Substitutions in a 63-residue minibinder against the Lysobacter resolvase N-terminal domain

Target, resolvase N-terminal domain protein: MDPFIIPPTDPREPLRIAMYCQTLWADTDFIGYQKTVITDTLRRCADVPPVLSTYIDNGYCANTQIRPDFQRLLLDVAARKIDVIAVCDWGRLATTDADMGQLLRFFYQHDTLVIECKTTPARLVLLAA
Binder, starting design: MKEKVLKLEEKYYGFLSRFFKEFNNNLEIIIVTDDPEVFRKLSDFLQKYFGIDKKNIKRKVLR

Computed backbone of the complex, before any changes:
Amino acid sequence: MDPFIIPPTDPREPLRIAMYCQTLWADTDFIGYQKTVITDTLRRCADVPPVLSTYIDNGYCANTQIRPDFQRLLLDVAARKIDVIAVCDWGRLATTDADMGQLLRFFYQHDTLVIECKTTPARLVLLAA
Amino acid sequence: MKEKVLKLEEKYYGFLSRFFKEFNNNLEIIIVTDDPEVFRKLSDFLQKYFGIDKKNIKRKVLR
Repeated sequence: MDPFIIPPTDPREPLRIAMYCQTLWADTDFIGYQKTVITDTLRRCADVPPVLSTYIDNGYCANTQIRPDFQRLLLDVAARKIDVIAVCDWGRLATTDADMGQLLRFFYQHDTLVIECKTTPARLVLLAA
Repeated sequence: MKEKVLKLEEKYYGFLSRFFKEFNNNLEIIIVTDDPEVFRKLSDFLQKYFGIDKKNIKRKVLR
């Protein structure tokens, strides 16, 4: 017997999605690219338009805590305001396995899922036990 | 693990179903776990309830 249960999804409740964009060096074209990749992905995936919030760290290193919008994102996740974080790739969030593991635990503890919206391959990363 | 699967089923089902369908052959699911049995069970769940081809599901162990 499969121990998992699939309840019906409420198609009328929009997901609260945080779009996070980051570049190491200030680069508005690369930020624009990240926005386009993410919004194209979300447009194709949602029956109900999501509530989209935008977080941008243009010219901040992803391996430091000095990222103002990332800090704001973490506070919003802790307040359970975010359902999904959409990034082009995990490198926007973390550059080491140790930092990735800490973020994965934090996000899943606060009911927040992360998707990577790169075209090849698109990725979903799941922490499990 | 049961609690995490229930959240995937309750909150994210519609969105994830479309996300997986949209990227069918250009999708990779990375399951981060130290436990091969957890990997197997979650992979089976993803295949059964979302139709994901297991060739697109990979395991990662963080150091």

The binder has a long first helix, a loop, a strand (E28 to T33), a second helix and a short final strand. The first helix lies across the target's F4, D83, L113 and I115. The binder's first strand pairs through its backbone with the target strand running from A122 to A128, and K60 near the binder's end forms a salt bridge with the target's D97. The site is thus largely nonpolar, with acidic residues around it.

Every structure and every change in binding described here is computed by a structure prediction model, not measured, and whether any of these designs really binds is unknown. Each round applies its substitutions to the template, meaning the best design so far.

1. Round 1 combines I29V and K60R. In the template, I29 sits on the binder's first strand against the target's L126, and K60 pairs with D97. Bearing the I29V and K60R substitutions, the binder is predicted to bind the target more strongly, and it becomes the new template. V29 keeps the L126 contact. R60 keeps the salt bridge and also reaches M100, plausibly because arginine is longer than lysine. The two changes are not tested apart.

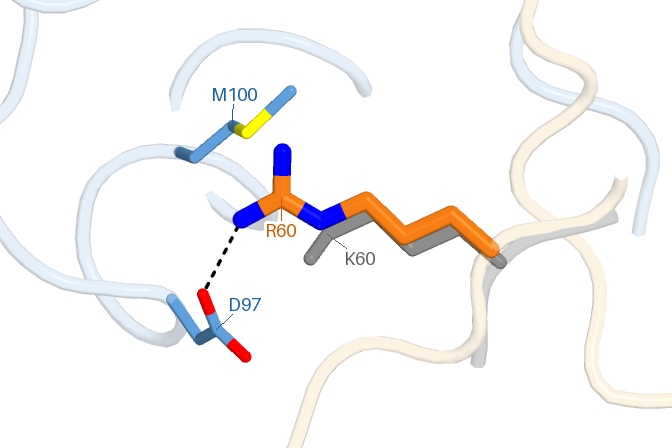
Close-up of K60R beside the target's D97 and M100, with the old side chain gray, the new one orange and the target's residues blue. Only one of the repeated predictions is pictured each time, with dashes for its possible hydrogen bonds; a bond that most other predictions lack is treated as absent in the text.

2. Round 2 combines E9K and T33V. E9, on the first helix, has no lasting contact with the target. T33, at the end of the first strand, hydrogen-bonds to the backbone of the target's A128 and rests against it. Under E9K and T33V, the interface with the target is predicted to become weaker, so the template stays. K9 now lies against D111, while V33 keeps only the nonpolar contact with A128. Valine's side chain cannot hydrogen-bond, which may contribute to the loss, but the pair leaves this open.

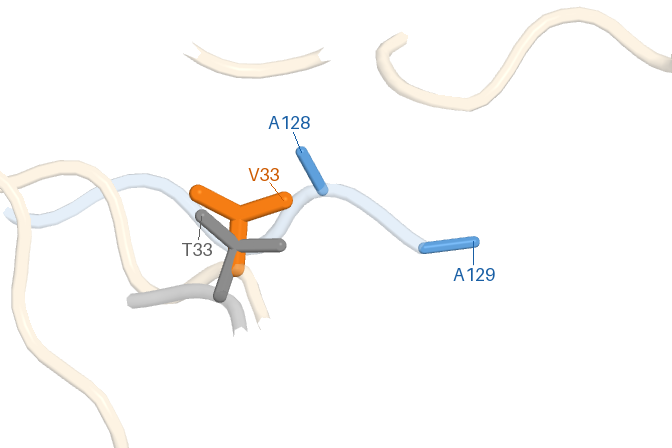
Close-up of T33V with the target's A128 and A129.

3. Round 3 combines K7E and Y13W, both on the first helix. K7 makes no lasting contact, and Y13 sits against the target's I6. Now, when it comes to K7E with Y13W, predicted binding to the target gets worse, and the template is kept. W13 holds I6 and adds P7, but E7 comes close to D111. Two negative charges repel, which is the likelier cost here, though neither substitution is isolated.

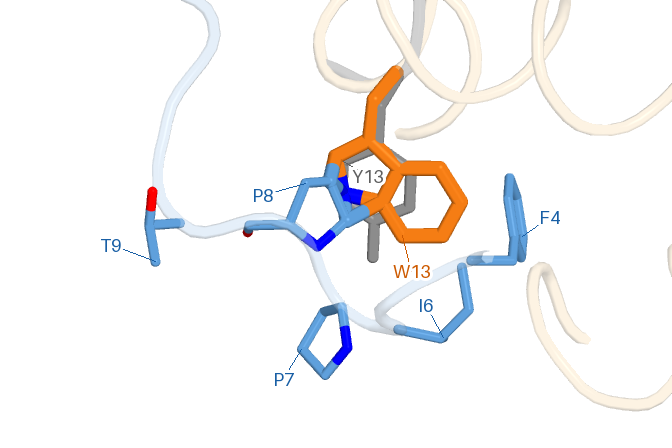
Close-up of Y13W with the target's F4, I6, P7, P8 and T9.

4. Round 4 combines E10D on the first helix and F45N on the second. Neither E10 nor F45 has a lasting contact with the target in the template. Versus the template, the E10D and F45N variant is predicted to be an equally good binder, and it is not carried forward. D10 and N45 also stay clear of the target, which fits the flat result.

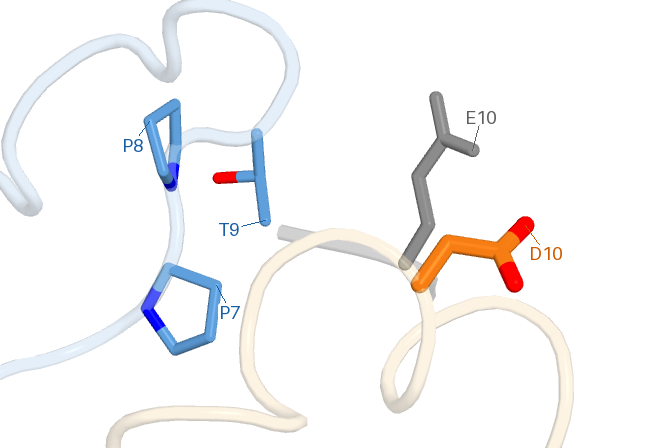
Close-up of E10D with the target's P7, P8 and T9.

5. Round 5 combines L6I, I31R and F50N. L6 and F50, on the two helices, have no lasting contact. I31, on the first strand, only grazes the target's L126 and A128. The predicted effect of L6I, I31R and F50N on target engagement is a large reduction relative to the template, which stays in place. The model no longer places the binder with confidence, so there are no new contacts to read. A charged arginine next to nonpolar L126 and A128 is a reasonable suspect, but only that.

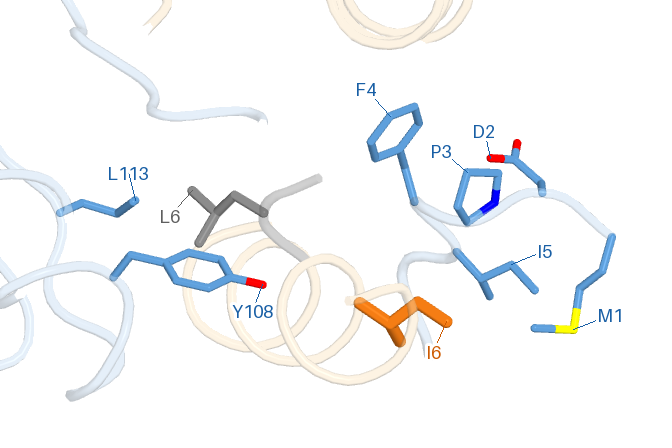
Close-up of L6I, the variant laid onto the earlier design's pose, with the target's M1, D2, P3, F4, I5, Y108 and L113.

6. Round 6 combines L42M and K48A on the second helix. L42 grazes the target's L126 and A128, and K48 touches nothing on the target. Bearing the L42M and K48A substitutions, the binder is predicted to bind the target with about unchanged strength, and the template remains. M42 still brushes L126, and A48 makes no contact. Elsewhere the binder's K11 moves off D83. Both positions lie at the margin of the interface, which probably explains the small effect.

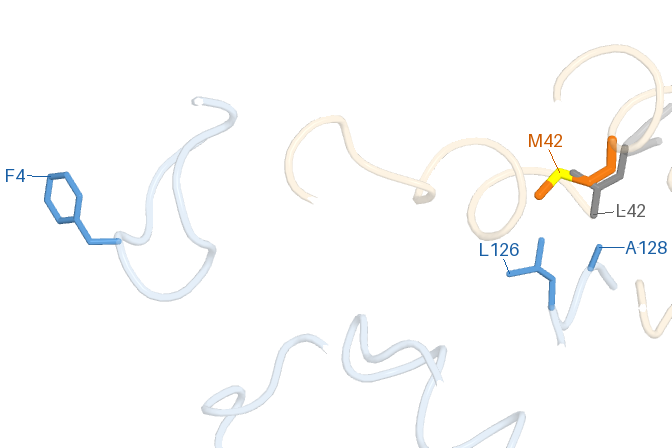
Close-up of L42M with the target's F4, L126 and A128.

7. Round 7 combines N26S and L42A. N26, in the loop before the first strand, pairs with the target's A122 backbone to backbone, and L42 has the same light contact as before. Under N26S and L42A, the interface with the target is predicted to become neither clearly stronger nor weaker, and the template is unchanged. S26 keeps the pairing, as expected of a bond that does not involve the side chain, while A42 loses its contact. The binder's T33 also loses its hydrogen bond to A128, as L6 gains L126 and A128, so that bond does not look indispensable.

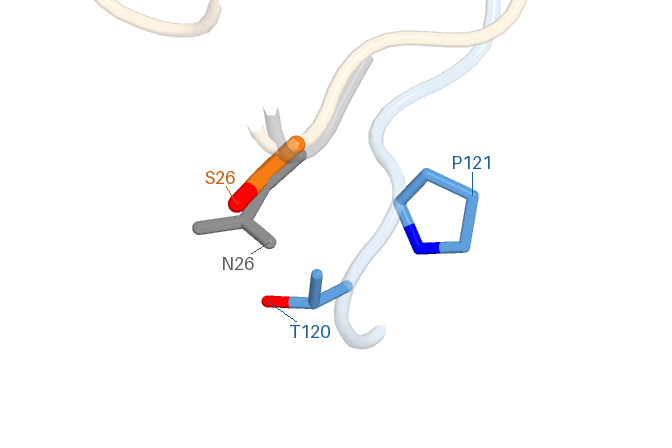
Close-up of N26S with the target's T120 and P121.

8. Round 8 combines L8D and E10K on the first helix. L8 only grazes the target's L113, and E10 has no lasting contact. Now, when it comes to L8D with E10K, predicted binding to the target gets much better, and this becomes the new template. D8 hydrogen-bonds to Y108 and to the backbone of A129, and K10 lightly meets F4. The whole pose shifts too: the binder's K11 trades D83 for a salt bridge with D111 and a hydrogen bond to the backbone of Y108. The gain may owe more to this new arrangement than to any single contact, and the two substitutions are not separated.

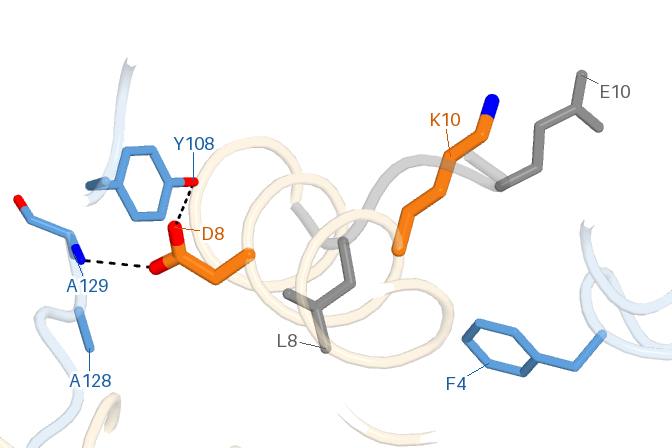
Close-up of L8D and E10K, the old binder laid onto the new pose, with the target's F4, Y108, A128 and A129.

9. Round 9 combines R18Y and V38Y. In the new pose, R18 on the first helix forms salt bridges with the target's D10 and D83 and lies against L15. V38, on the second helix, rests on A128 and A129. Versus the template, the R18Y and V38Y variant is predicted to be the weaker binder, so the template stays. Y18 keeps L15 and hydrogen-bonds to the backbone of E13, but gives up both salt bridges. Y38 keeps its contacts, while D8 loses its bond to A129. The contacts do not settle which of these changes matters.

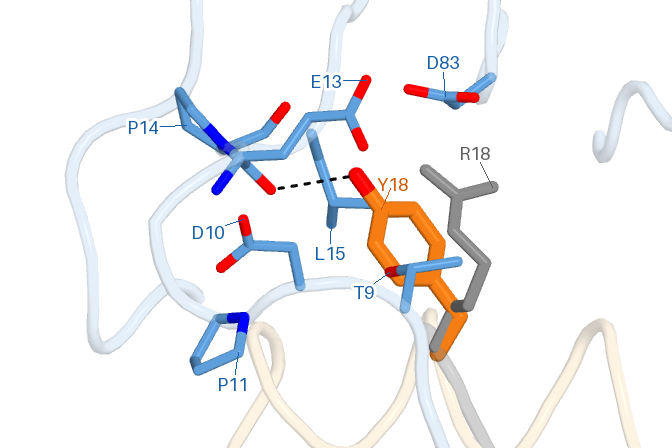
Close-up of R18Y with the target's T9, D10, P11, E13, P14, L15 and D83.

10. Round 10 combines F19W and L42A. F19, on the first helix, sits against the target's V84 and L113, and L42 just reaches A128. The predicted effect of F19W and L42A on target engagement is a large reduction relative to the template, which is kept. W19 contacts I115 instead of V84 and L113, and A42 touches nothing. The binder's F23 and N24 also lose contacts, with L15 and C45. Tryptophan is probably too bulky for the place phenylalanine fills, although L42A comes along with it.

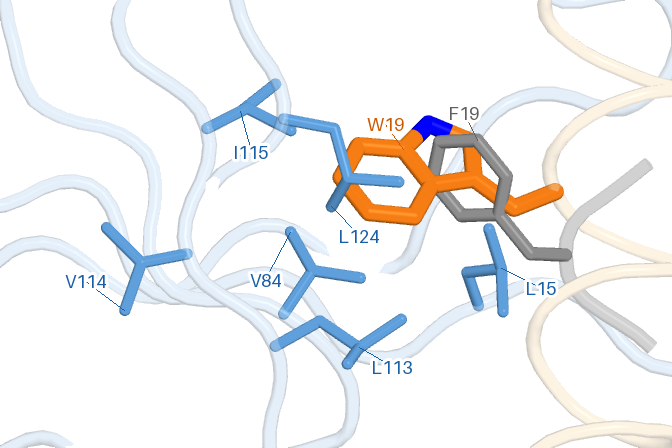
Close-up of F19W with the target's L15, V84, L113, V114, I115 and L124.

11. Round 11 combines E22L and V29N. E22, at the end of the first helix, lies against the target's P14 and L15, hydrogen-bonds to the backbone of L15 and pairs backbone to backbone with D47. V29 rests on L126. Bearing the E22L and V29N substitutions, the binder is predicted to bind the target less strongly, and the template holds. L22 keeps the D47 pairing and adds P11 and V48, but loses the bond to L15. N29 now only skims L124 and L126. A polar amide suits that nonpolar surface poorly, a likely part of the loss.

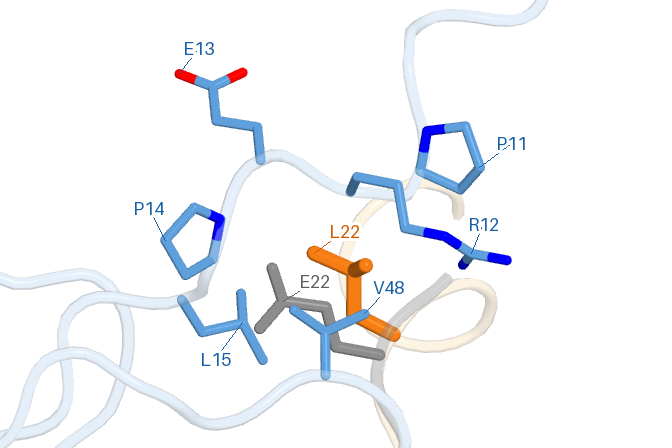
Close-up of E22L with the target's P11, R12, E13, P14, L15 and V48.

12. Round 12 combines F19L and E22Y. The template contacts are those already described: F19 on V84 and L113, E22 on P14, L15 and D47. Under F19L and E22Y, the interface with the target is predicted to become weaker, and the template stays. L19 turns to L124. Y22 reaches I17, C45, A46 and P50 and keeps L15, but gives up the pairing with D47. Leucine, smaller and not aromatic, probably fails to fill the place of F19, though E22Y may share the blame.

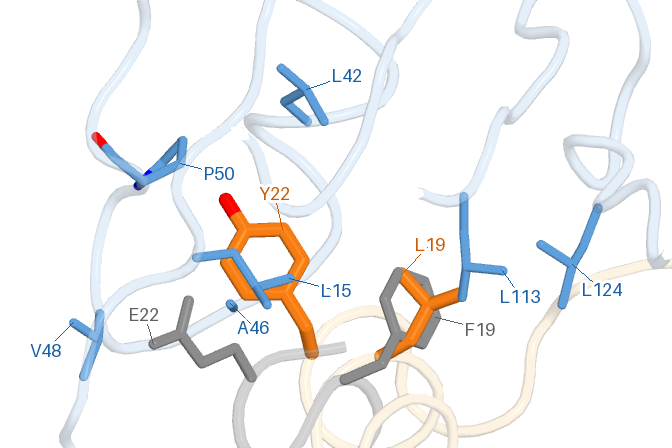
Close-up of E22Y and F19L with the target's L15, L42, A46, V48, P50, L113 and L124.

13. Round 13 combines E9L, Y13R and L27M. E9 grazes the target's F4, Y13 rests on F4, and L27, in the loop, sits against A122. Now, when it comes to E9L, Y13R and L27M together, predicted binding to the target stays about where it was, and so does the template. L9 loses its light contact and M27 keeps A122. R13 keeps F4, adds P3 and I6, and hydrogen-bonds to the backbone of P3. Arginine's long side chain seems able to stand in for tyrosine here.

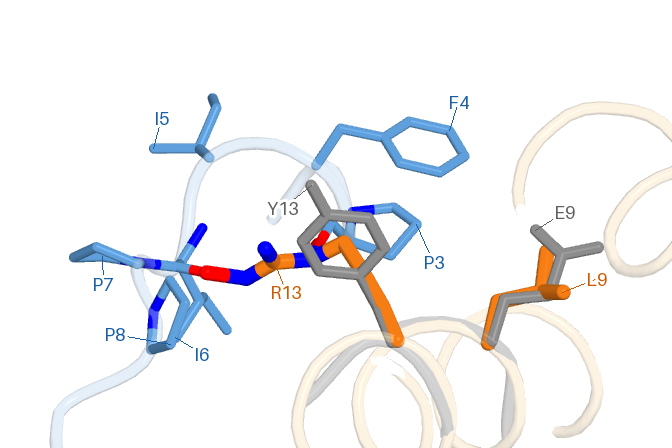
Close-up of Y13R and E9L with the target's P3, F4, I5, I6, P7 and P8.

14. Round 14 combines D8M and R18H. D8 hydrogen-bonds to Y108 and to the backbone of A129, and R18 forms salt bridges with D10 and D83. Versus the template, the D8M and R18H variant is predicted to be about an equally good binder, and it is not carried forward. M8 rests on Y108 and A128 without hydrogen bonds. H18 keeps L15 and bonds to the backbone of E13, without the salt bridges. Nonpolar contact from methionine may make up for the lost polar ones at position 8.

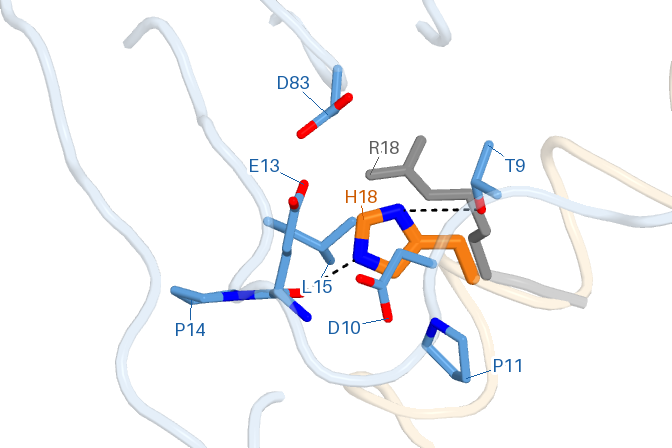
Close-up of R18H with the target's T9, D10, P11, E13, P14, L15 and D83.

15. Round 15 combines F15M, E22S and F23M. F15 lies against the target's D111 and L113, and E22 against P14, L15 and D47. F23, in the loop after the helix, touches L15, I17, L42, C45, A46 and I115. The predicted effect of F15M, E22S and F23M on target engagement is an improvement relative to the template, and this variant replaces it. M15 adds T112. S22 keeps L15 and pairs with the backbones of D47 and V48. M23 keeps only L15, C45 and A46. The binder's Y12 and L16 now meet L113, perhaps because flexible methionines let the helix settle more closely. No one substitution can be credited.

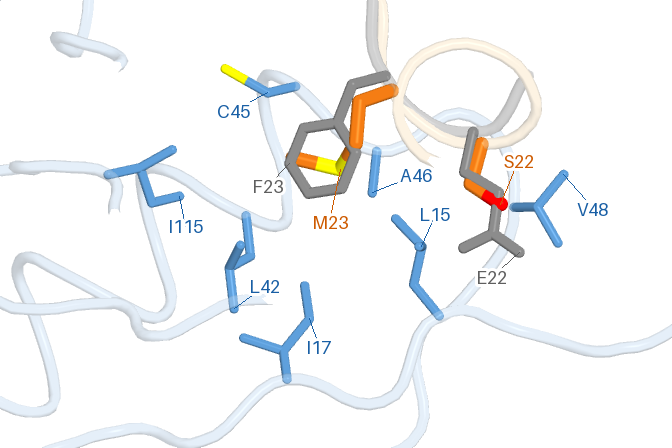
Close-up of F23M and E22S with the target's L15, I17, L42, C45, A46, V48 and I115.

16. Round 16 combines F19G and K21G on the first helix. F19 now contacts the target's V84, L113 and I115, and K21 lies on P11 and hydrogen-bonds to its backbone. Bearing the F19G and K21G substitutions, the binder is predicted to bind the target less strongly, and the template is kept. G19 makes only slight contact with R12, L15 and D47, and G21 has just a backbone hydrogen bond to D47. Glycine has no side chain to replace what is lost, which likely accounts for the drop, though not for how it divides between the two positions.

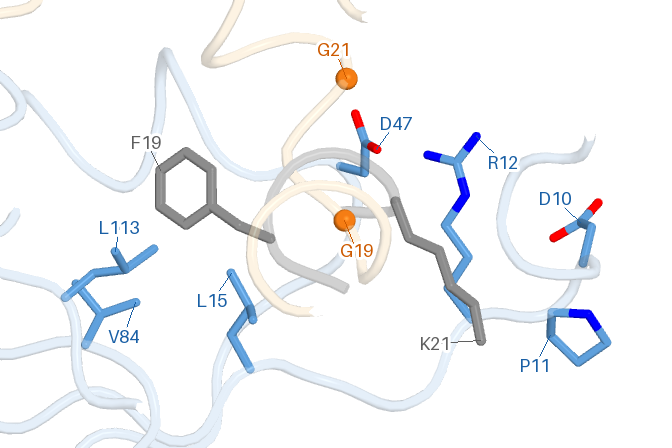
Close-up of F19G and K21G with the target's D10, P11, R12, L15, D47, V84 and L113.

17. Round 17 combines M15Q and N24K. M15 rests on the target's D111, T112 and L113. N24, in the loop, hydrogen-bonds to the backbones of R44 and C45 and pairs with C45 backbone to backbone. Under M15Q and N24K, the interface with the target is predicted to become neither clearly stronger nor weaker, so the template stands. Q15 drops T112 but bonds to the backbone of D111. K24 keeps the C45 pairing and swaps its side chain's hydrogen bonds for a salt bridge with D47. The exchange of contacts looks roughly even.

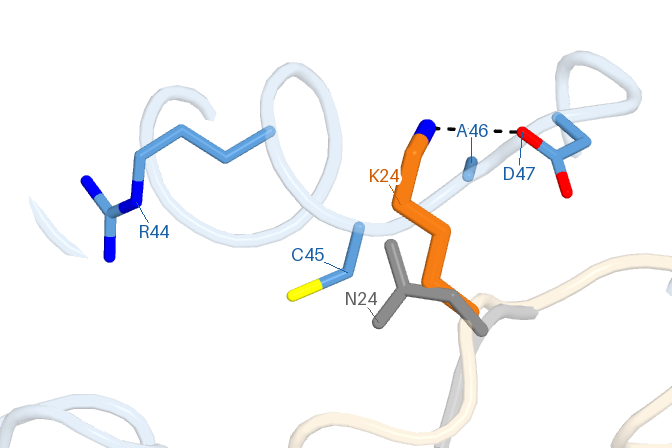
Close-up of N24K with the target's R44, C45, A46 and D47.

The best design overall is the template set in round 15. It carries L8D, E10K, F15M, E22S, F23M, I29V and K60R, and it is predicted to bind far more strongly than the starting design.

Final design: MKEKVLKDEKKYYGMLSRFFKSMNNNLEVIIVTDDPEVFRKLSDFLQKYFGIDKKNIKRRVLR

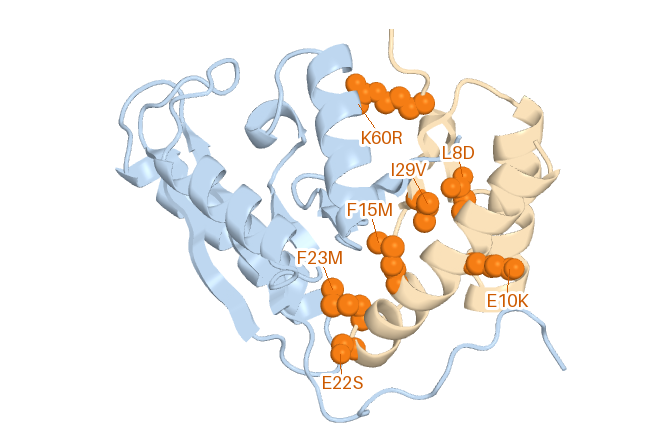
The whole final complex, target pale blue and binder pale orange, with the side chains that differ from the start as orange spheres.

What this target wants from a binder

The predictions favor a phenylalanine at position 19, set against the target's V84, L113 and I115. Tryptophan, leucine and glycine all fare worse there, though each arrives with a second substitution. They also favor a binder strand that pairs with the target from A122 to A128, with nonpolar side chains facing L124 and L126. Valine serves at 29, while asparagine at 29 and arginine at 31 both appear in losing combinations.

Around this nonpolar center, positive charge suits the acidic residues: K11 near D111, and lysine or, perhaps better, arginine at 60 near D97. A glutamate at 7, close to D111, is best avoided. At 18, arginine's salt bridges look useful but are not shown to be essential, since histidine holds even in its one trial.

Position 22 appears to favor a small serine that preserves the backbone pairing with D47; leucine and tyrosine there both belong to weaker variants. Methionine works at 15 and 23, and glutamine also passes at 15. Position 8 accepts aspartate or methionine, and 24 accepts asparagine or lysine. Threonine remains the safer choice at 33, but the evidence is thin. Positions 45 and 48 have little contact with the target and tolerate the changes tried, which makes them poor places to look for large predicted gains.